# Side-chain swaps in a minibinder against an AMP-binding enzyme C-terminal domain-containing protein

Target sequence: MGTAELESALVLHENVAEAAVVGFPHEIKGQGIYAFVTLNTGVEPTDELQKELVQLVRKEIGPIASFDEVQWAPGLPKTRSGKIMRRILRKIAENDMESIGDTSTLADPSVVDDLISNRPAN

Starting binder sequence: MSNAEFYAQGIQVSMQLAKIRANHELDGNIDKAPDDEALYLRRVEEYFEGYKAEFLKRFRRRLAQ

In silico complex, binder last:
């Protein structure tokens, strides 16, 4: 089960604007699955919606598909052409903020600060 | 869902899938962003035409019932 497959399944949901899925070190599994999900305007980030997303990926990929972490993201780090910078997201998922590097080439660098601030507690 | 809404959603999903594929192929370094941007846009366009073509086959079948 690859991260691209999970992203592709997530964007099939009518309320999902975009999604990025990265791996991160996991104490028990060795490698965990971390999803950043941006919802369409006006959609509330609820526990019920998260369950819908898990059910969707299980339907599209298989019954063991799931996420170890989900973070609702108002925006994702992108270049000016709109390419999502997944390396930055991996560093946030790893809680390795010092390795993020220079964000000045992003279209909106403030997104990175928002994601760091909204990182779920472990 | 109307045929027009189905069509619009199918085109949107095709674009999203193209972006995901291009992004994973070109999961680039920030330091190389300018070179990656032109290539990214070209890959998105190429993949979008493929995903759109597959969606349009499904859409034509829907119209024919």
């Amino acid at each position: 089960m690859g991260t691209a497959e999970l992203e592709s399944a997530l964007v099939l949901h009518e309320n999902v604007a975009e999604a990025a899925v990265v791996g991160f070190p996991h104490e028990i599994k060795g490698q965990g699955i971390y999803a950043f999900v941006t919802l369409n305007t006006g959609v509330e980030p609820t526990d019920e919606l998260q369950k819908e997303l898990v059910q969707l990926v299980r339907k599209e990929i298989g019954p063991i598909a799931s996420f170890d972490e989900v973070q609702w993201a108002p925006g994702l780090p992108k270049t000016r052409s709109g390419k999502i910078m997944r390396r930055i997201l991996r560093k946030i998922a790893e809680n390795d903020m010092e390795s993020i590097g220079d964000t000045s080439t992003l279209a909106d660098p403030s997104v990175v600060d928002d994601l760091i601030s909204n990182r779920p507690a472990n | 869902m109307s045929n027009a809404e189905f069509y619009a959603q199918g085109i949107q999903v095709s674009m999203q899938l193209a972006k995901i594929r291009a992004n994973h192929e070109l999961d680039g370094n920030i330091d190389k962003a300018p070179d990656d941007e032109a290539l990214y846009l070209r890959r998105v366009e190429e993949y979008f035409e493929g995903y759109k073509a597959e969606f349009l086959k499904r859409f034509r079948r829907r119209l024919a019932q």

The target was an AMP-binding enzyme C-terminal domain-containing protein, or possibly one domain of it. The first helix of the 65-residue binder lay against a target helix bearing Ala4, Glu7, Ser8 and Val11. The binder's loop and second helix met the target loop from Thr79 to Met85 and the nearby Arg86 and Arg90.

All structures and binding outcomes here were computed, and none was measured in an experiment. Each variant was compared with the baseline, meaning the best design up to that point.

## 1. Asn29Gln

The swap Asn29Gln, in the binder's loop, came out ahead in the prediction and was kept. Asparagine had made no steady contact, and the longer glutamine only grazed target Lys83. The benefit may have been indirect: binder His24 gained a hydrogen bond to target Arg86, binder Asp27 packed against that arginine, and the backbone of binder Leu26 hydrogen-bonded to target Lys83.

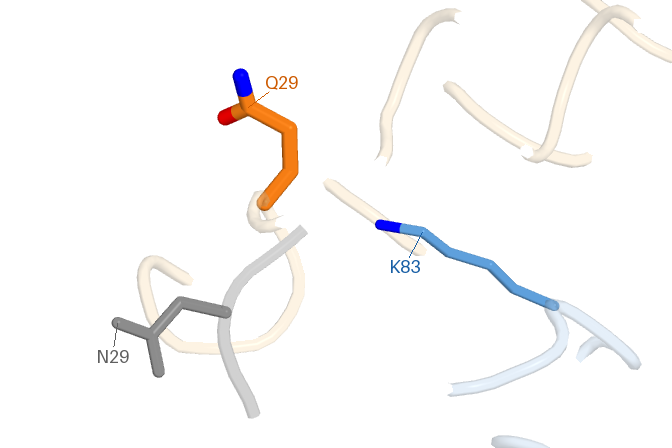
Asn29Gln near target Lys83, with the old binder laid onto the new pose, the old side chain gray, the new one orange and the target residue blue. Only one of the repeated predictions is pictured each time, with dashes for its possible hydrogen bonds; the text follows the consensus of the predictions, so the two can differ.

## 2. Gln16Ile/Leu26Ile

Gln16Ile/Leu26Ile was a far poorer predicted binder. In the baseline's first helix, Gln16 had rested on target Val11 and hydrogen-bonded to the backbone of target Ala17, while the Leu26 backbone bonded to target Lys83. The variant could not be placed reliably. Isoleucine lacks a polar side chain and branches close to the backbone, which may have mattered, but neither swap was tested alone.

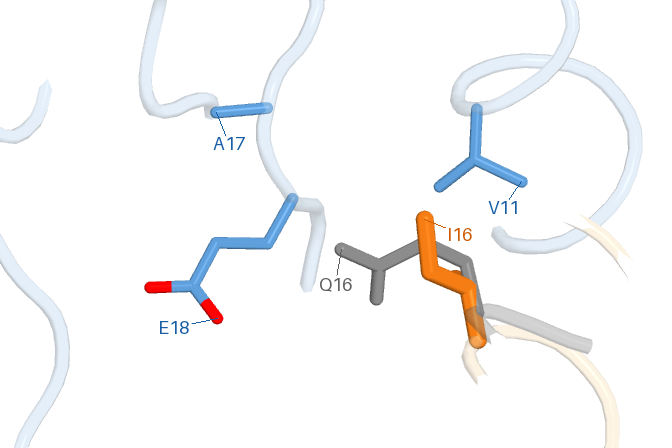
Gln16Ile with target Val11, Ala17 and Glu18.

## 3. His24Asn

With His24Asn, the modelled interaction got much weaker. This first-helix histidine had nestled among target Thr3, Ala4, Glu7 and Arg86, hydrogen-bonding to the last two. Asparagine left the binder's position uncertain. Although it can also donate and accept hydrogen bonds, it probably lacked the ring's reach and packing surface.

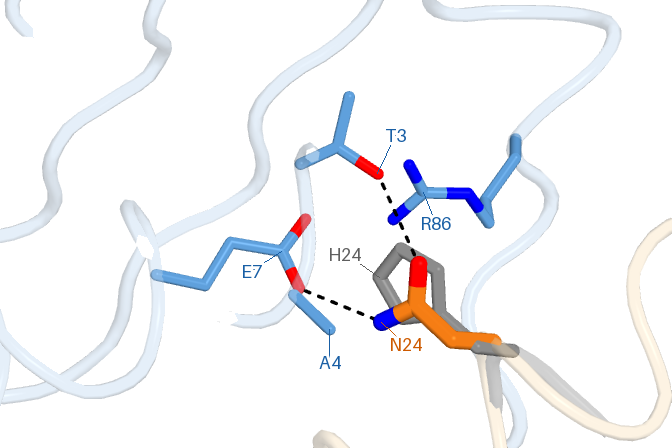
His24Asn among target Thr3, Ala4, Glu7 and Arg86.

## 4. Gln12Arg

Gln12Arg was predicted to boost binding and joined the baseline. Glutamine at this first-helix position had no lasting partner, whereas arginine reached the backbone of target Val11, plausibly because a long hydrogen-bond donor suits an exposed carbonyl. Binder Gln9 also gained a bond to the backbone of target Leu12, and binder Ile30 met target Lys83, although binder Gln16 and Tyr40 lost hydrogen bonds to the target backbone.

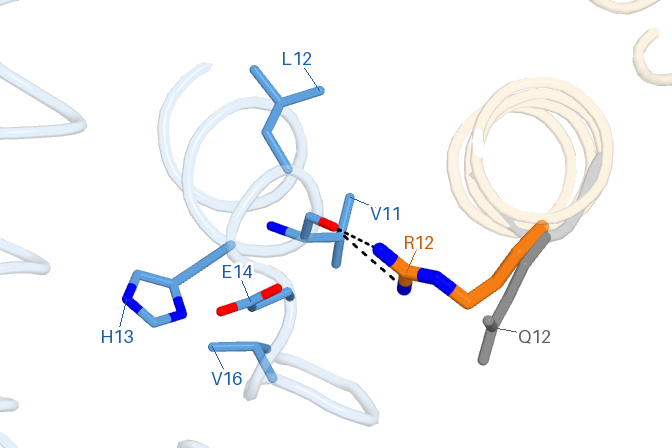
Gln12Arg beside target Val11, Leu12, His13, Glu14 and Val16.

## 5. Asp27Ser/Glu37Met

The predicted effect of Asp27Ser/Glu37Met was strongly negative. In the binder's loop, Asp27 had formed salt bridges with target Arg86 and Arg90; in its second helix, Glu37 had hydrogen-bonded to target Thr79 and Ser81. With both carboxylates gone, no trustworthy arrangement emerged. Serine lacks charge and methionine forms hydrogen bonds poorly, so either swap, or both, could have been responsible.

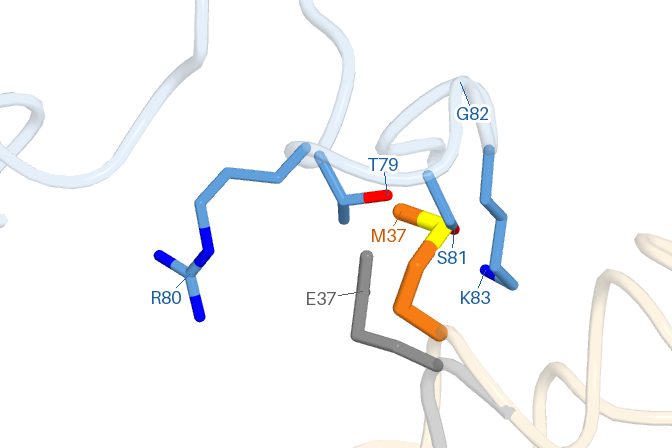
Glu37Met with target residues Thr79 through Lys83, the variant laid onto the earlier design's pose.

## 6. Asp31Ala

Asp31Ala left predicted binding about the same, so the baseline stood. The binder's loop aspartate had lain against target Met85 and formed a salt bridge with target Arg87. Alanine kept neither contact, and binder Ile30 lost touch with target Lys83. The salt bridge apparently contributed little, as is common for charge pairs exposed to water.

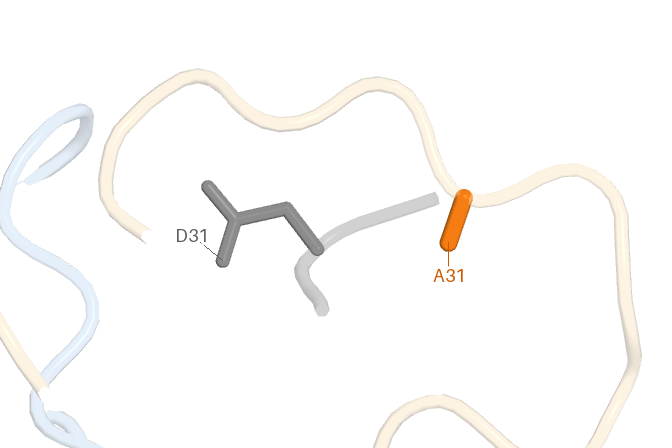
Asp31Ala, with the old binder laid onto the new pose and no target residue close enough to draw.

## 7. His24Thr

His24Thr fell far behind in the prediction. Threonine retained only the contact with target Ala4, giving up the histidine's packing against target Thr3, Glu7 and Arg86 and its hydrogen bonds. Binder Asn23 shifted its packing from target Arg86 to Ile84, and binder Tyr40 regained a bond to the backbone of target Gly82. As with asparagine, a smaller polar residue seemed unable to span this site.

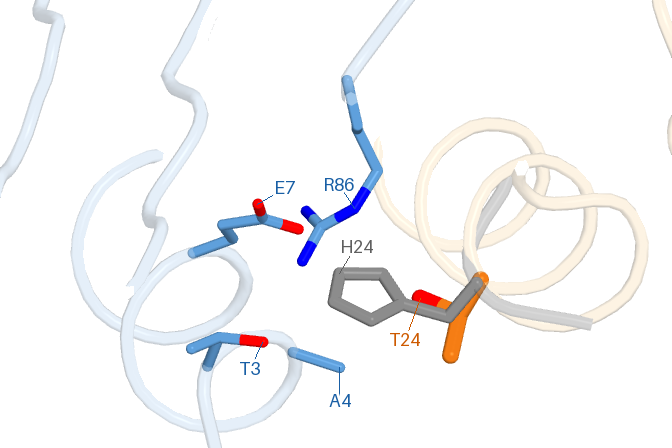
His24Thr with target Thr3, Ala4, Glu7 and Arg86.

## 8. Asp31Glu

The modelled interaction was essentially unchanged by Asp31Glu, which was not kept. Glutamate preserved the salt bridge to target Arg87 but lost contact with target Met85, while binder Asp36 paired with target Lys83. Together with the alanine result, this suggested a tolerant loop position.

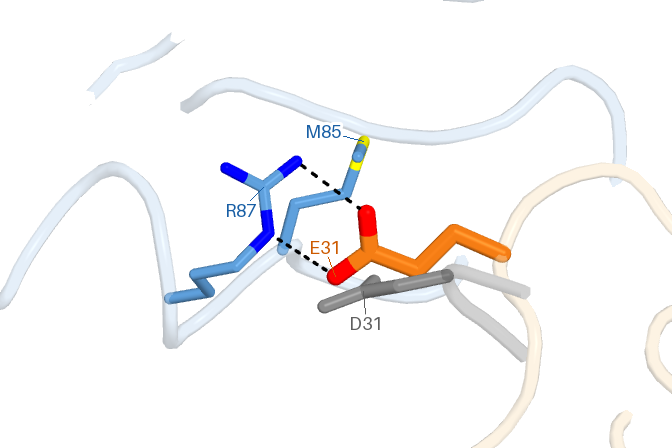
Asp31Glu near target Met85 and Arg87.

## 9. Tyr40Gln

Tyr40Gln was predicted to diminish binding sharply. From the binder's second helix, tyrosine had covered target Ser81, Gly82 and Lys83; with glutamine, the complex had no dependable geometry. Glycine leaves a loop's backbone open to a flat ring, and a flexible amide was probably a poor substitute.

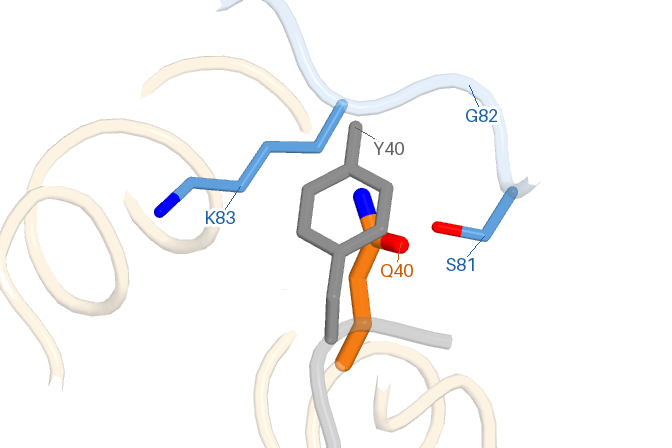
Tyr40Gln beside target Ser81, Gly82 and Lys83.

## 10. Lys32Gly/Asp36Thr

Lys32Gly/Asp36Thr was a better predicted binder, and both swaps were carried forward. Neither original residue had held a steady target contact. In the binder's loop, Gly32 now brushed target Thr79 and Thr105, and in its second helix, Thr36 packed against target Lys83. Binder Asn23 traded packing on target Arg86 for Ile84, and binder Ile30 left target Lys83. The threonine contact, a freer backbone or removal of a lysine near a basic surface might have helped, but the swaps were never separated.

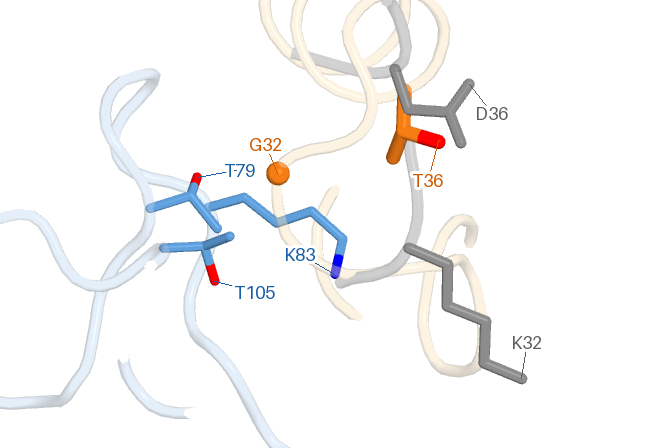
Lys32Gly/Asp36Thr with target Thr79, Lys83 and Thr105, the old binder laid onto the new pose.

## 11. Leu26Phe

Leu26Phe made the modelled interaction weaker. Leucine, at the end of the binder's first helix, had packed against target Lys83, which phenylalanine only skimmed. Binder Thr36 also lost that lysine, although binder Asn23 regained target Arg86. The rigid ring may have fitted less well along the lysine's hydrocarbon stem.

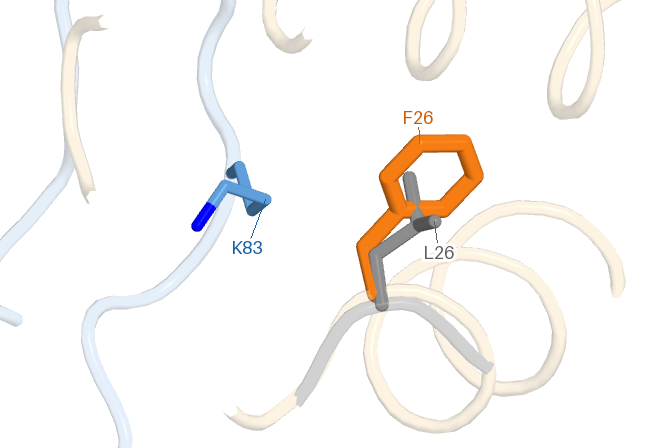
Leu26Phe next to target Lys83.

## 12. Leu26Trp/Tyr40Leu

Leu26Trp/Tyr40Leu came out far behind in the prediction. Binder Leu26 and Tyr40 had both touched target Lys83, with the tyrosine also covering target Ser81 and Gly82. The variant's placement was unreliable. Added bulk at position 26 and loss of the ring at 40 both echoed earlier setbacks, but their separate shares remained unknown.

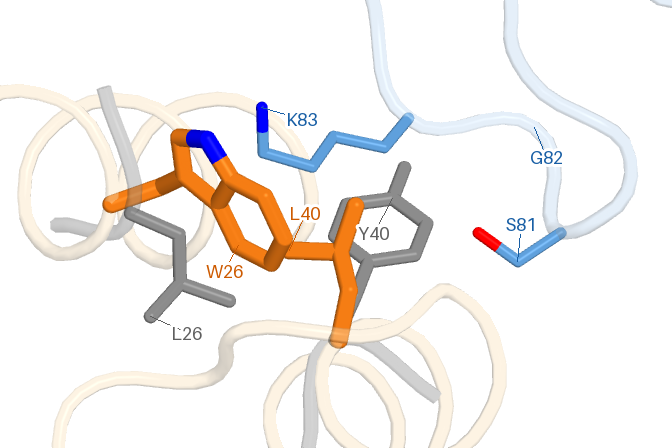
Leu26Trp/Tyr40Leu with target Ser81, Gly82 and Lys83, the variant laid onto the earlier design's pose.

## 13. Ile20Arg

Ile20Arg had a large negative effect on predicted binding. The first-helix isoleucine had fitted against target Ala4, Glu7 and Val11. Arginine touched only Glu7, forming no salt bridge despite the opposite charge. Target Arg86 gained contacts with binder Asn23 but lost its hydrogen bond to binder His24. This patch appeared to favor compact hydrophobic packing.

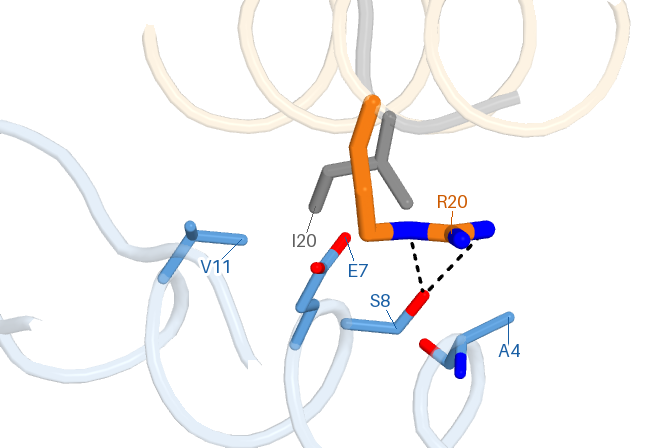
Ile20Arg with target Ala4, Glu7, Ser8 and Val11.

## 14. Tyr40Phe

Tyr40Phe came out roughly level in the prediction, and the baseline kept tyrosine. Phenylalanine covered target Ser81, Gly82 and Lys83 just as tyrosine had. Because only the hydroxyl was removed, the contrast with glutamine pointed to the aromatic ring as the useful feature.

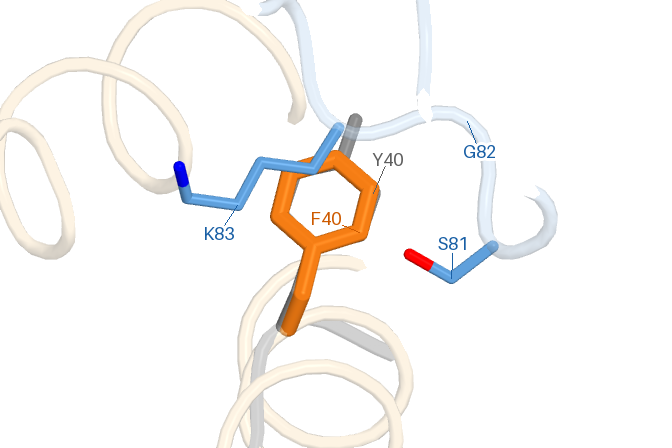
Tyr40Phe beside target Ser81, Gly82 and Lys83.

## 15. Glu37Tyr

Predicted binding dropped steeply with Glu37Tyr. The binder's glutamate had hydrogen-bonded to target Thr79 and Ser81 and to the backbone of target Arg80 and Ser81. Tyrosine yielded no convincing bound arrangement. A carboxylate can accept several hydrogen bonds from a tight loop, a role that a bulky, neutral phenol probably could not fill.

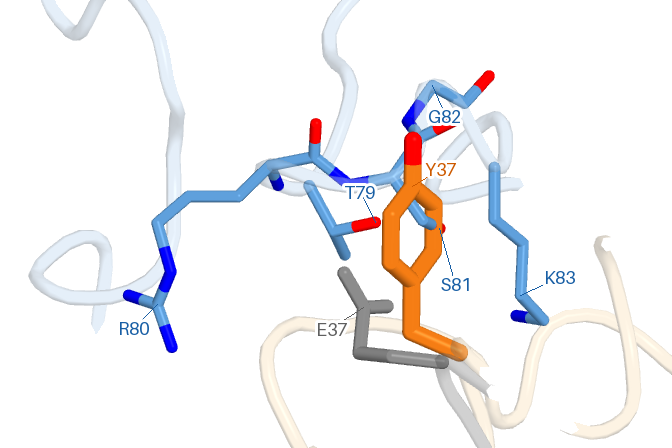
Glu37Tyr with target residues Thr79 through Lys83, the variant laid onto the earlier design's pose.

## 16. Gln9Trp

Gln9Trp made no appreciable difference to predicted binding and was not retained. Like glutamine, tryptophan at this first-helix position hydrogen-bonded to the backbone of target Leu12, and it also packed against that leucine. Meanwhile, binder Asp31 lost a salt bridge to target Lys83. The contacts did not reveal whether these changes cancelled or were simply minor.

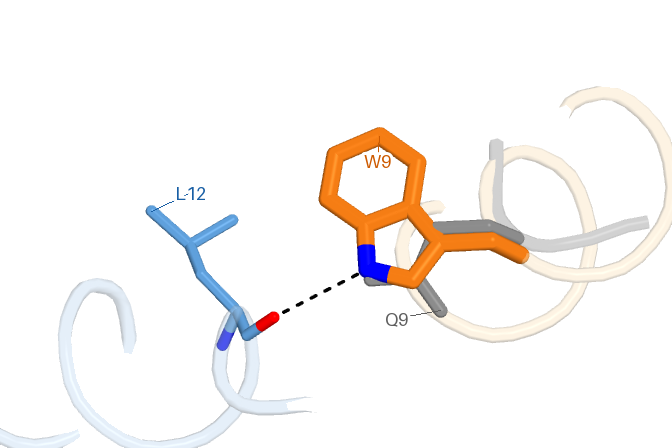
Gln9Trp near target Leu12.

## What the predictions favored

The best design carried Gln12Arg/Asn29Gln/Lys32Gly/Asp36Thr. It was a far better predicted binder than the start, with a confidently modelled interface.

Its sequence: MSNAEFYAQGIRVSMQLAKIRANHELDGQIDGAPDTEALYLRRVEEYFEGYKAEFLKRFRRRLAQ

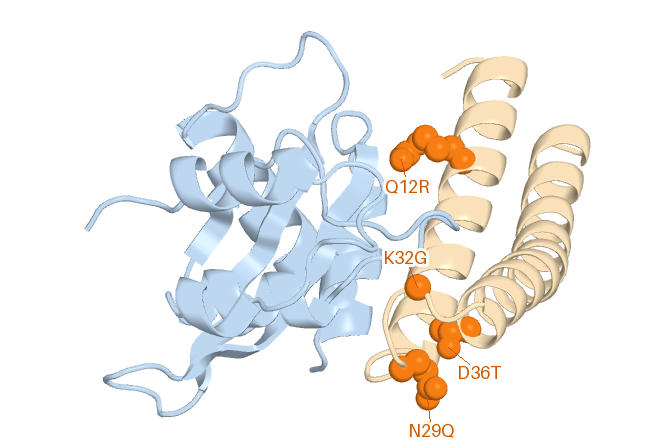
The whole final complex, with the target pale blue, the binder pale orange and side chains that differ from the start as orange spheres.

Against the target helix, the predictions favored a compact hydrophobic residue at binder position 20, a histidine at 24 linking target Glu7 and Arg86, and an arginine at 12, which finally reached the backbone of target Val11 and Val16. Against the target loop, they favored glutamate at binder position 37, tyrosine or phenylalanine at 40, and leucine at 26. Support for binder Gln16, Asp27, Gly32 and Thr36 came only from paired swaps, while Gln29 seemed to help indirectly.

Binder positions 9 and 31 tolerated the changes tried. The swaps to avoid, by these predictions, were smaller polar residues at 24, arginine at 20, aromatic bulk at 26, and loss of either the carboxylate at 37 or the ring at 40.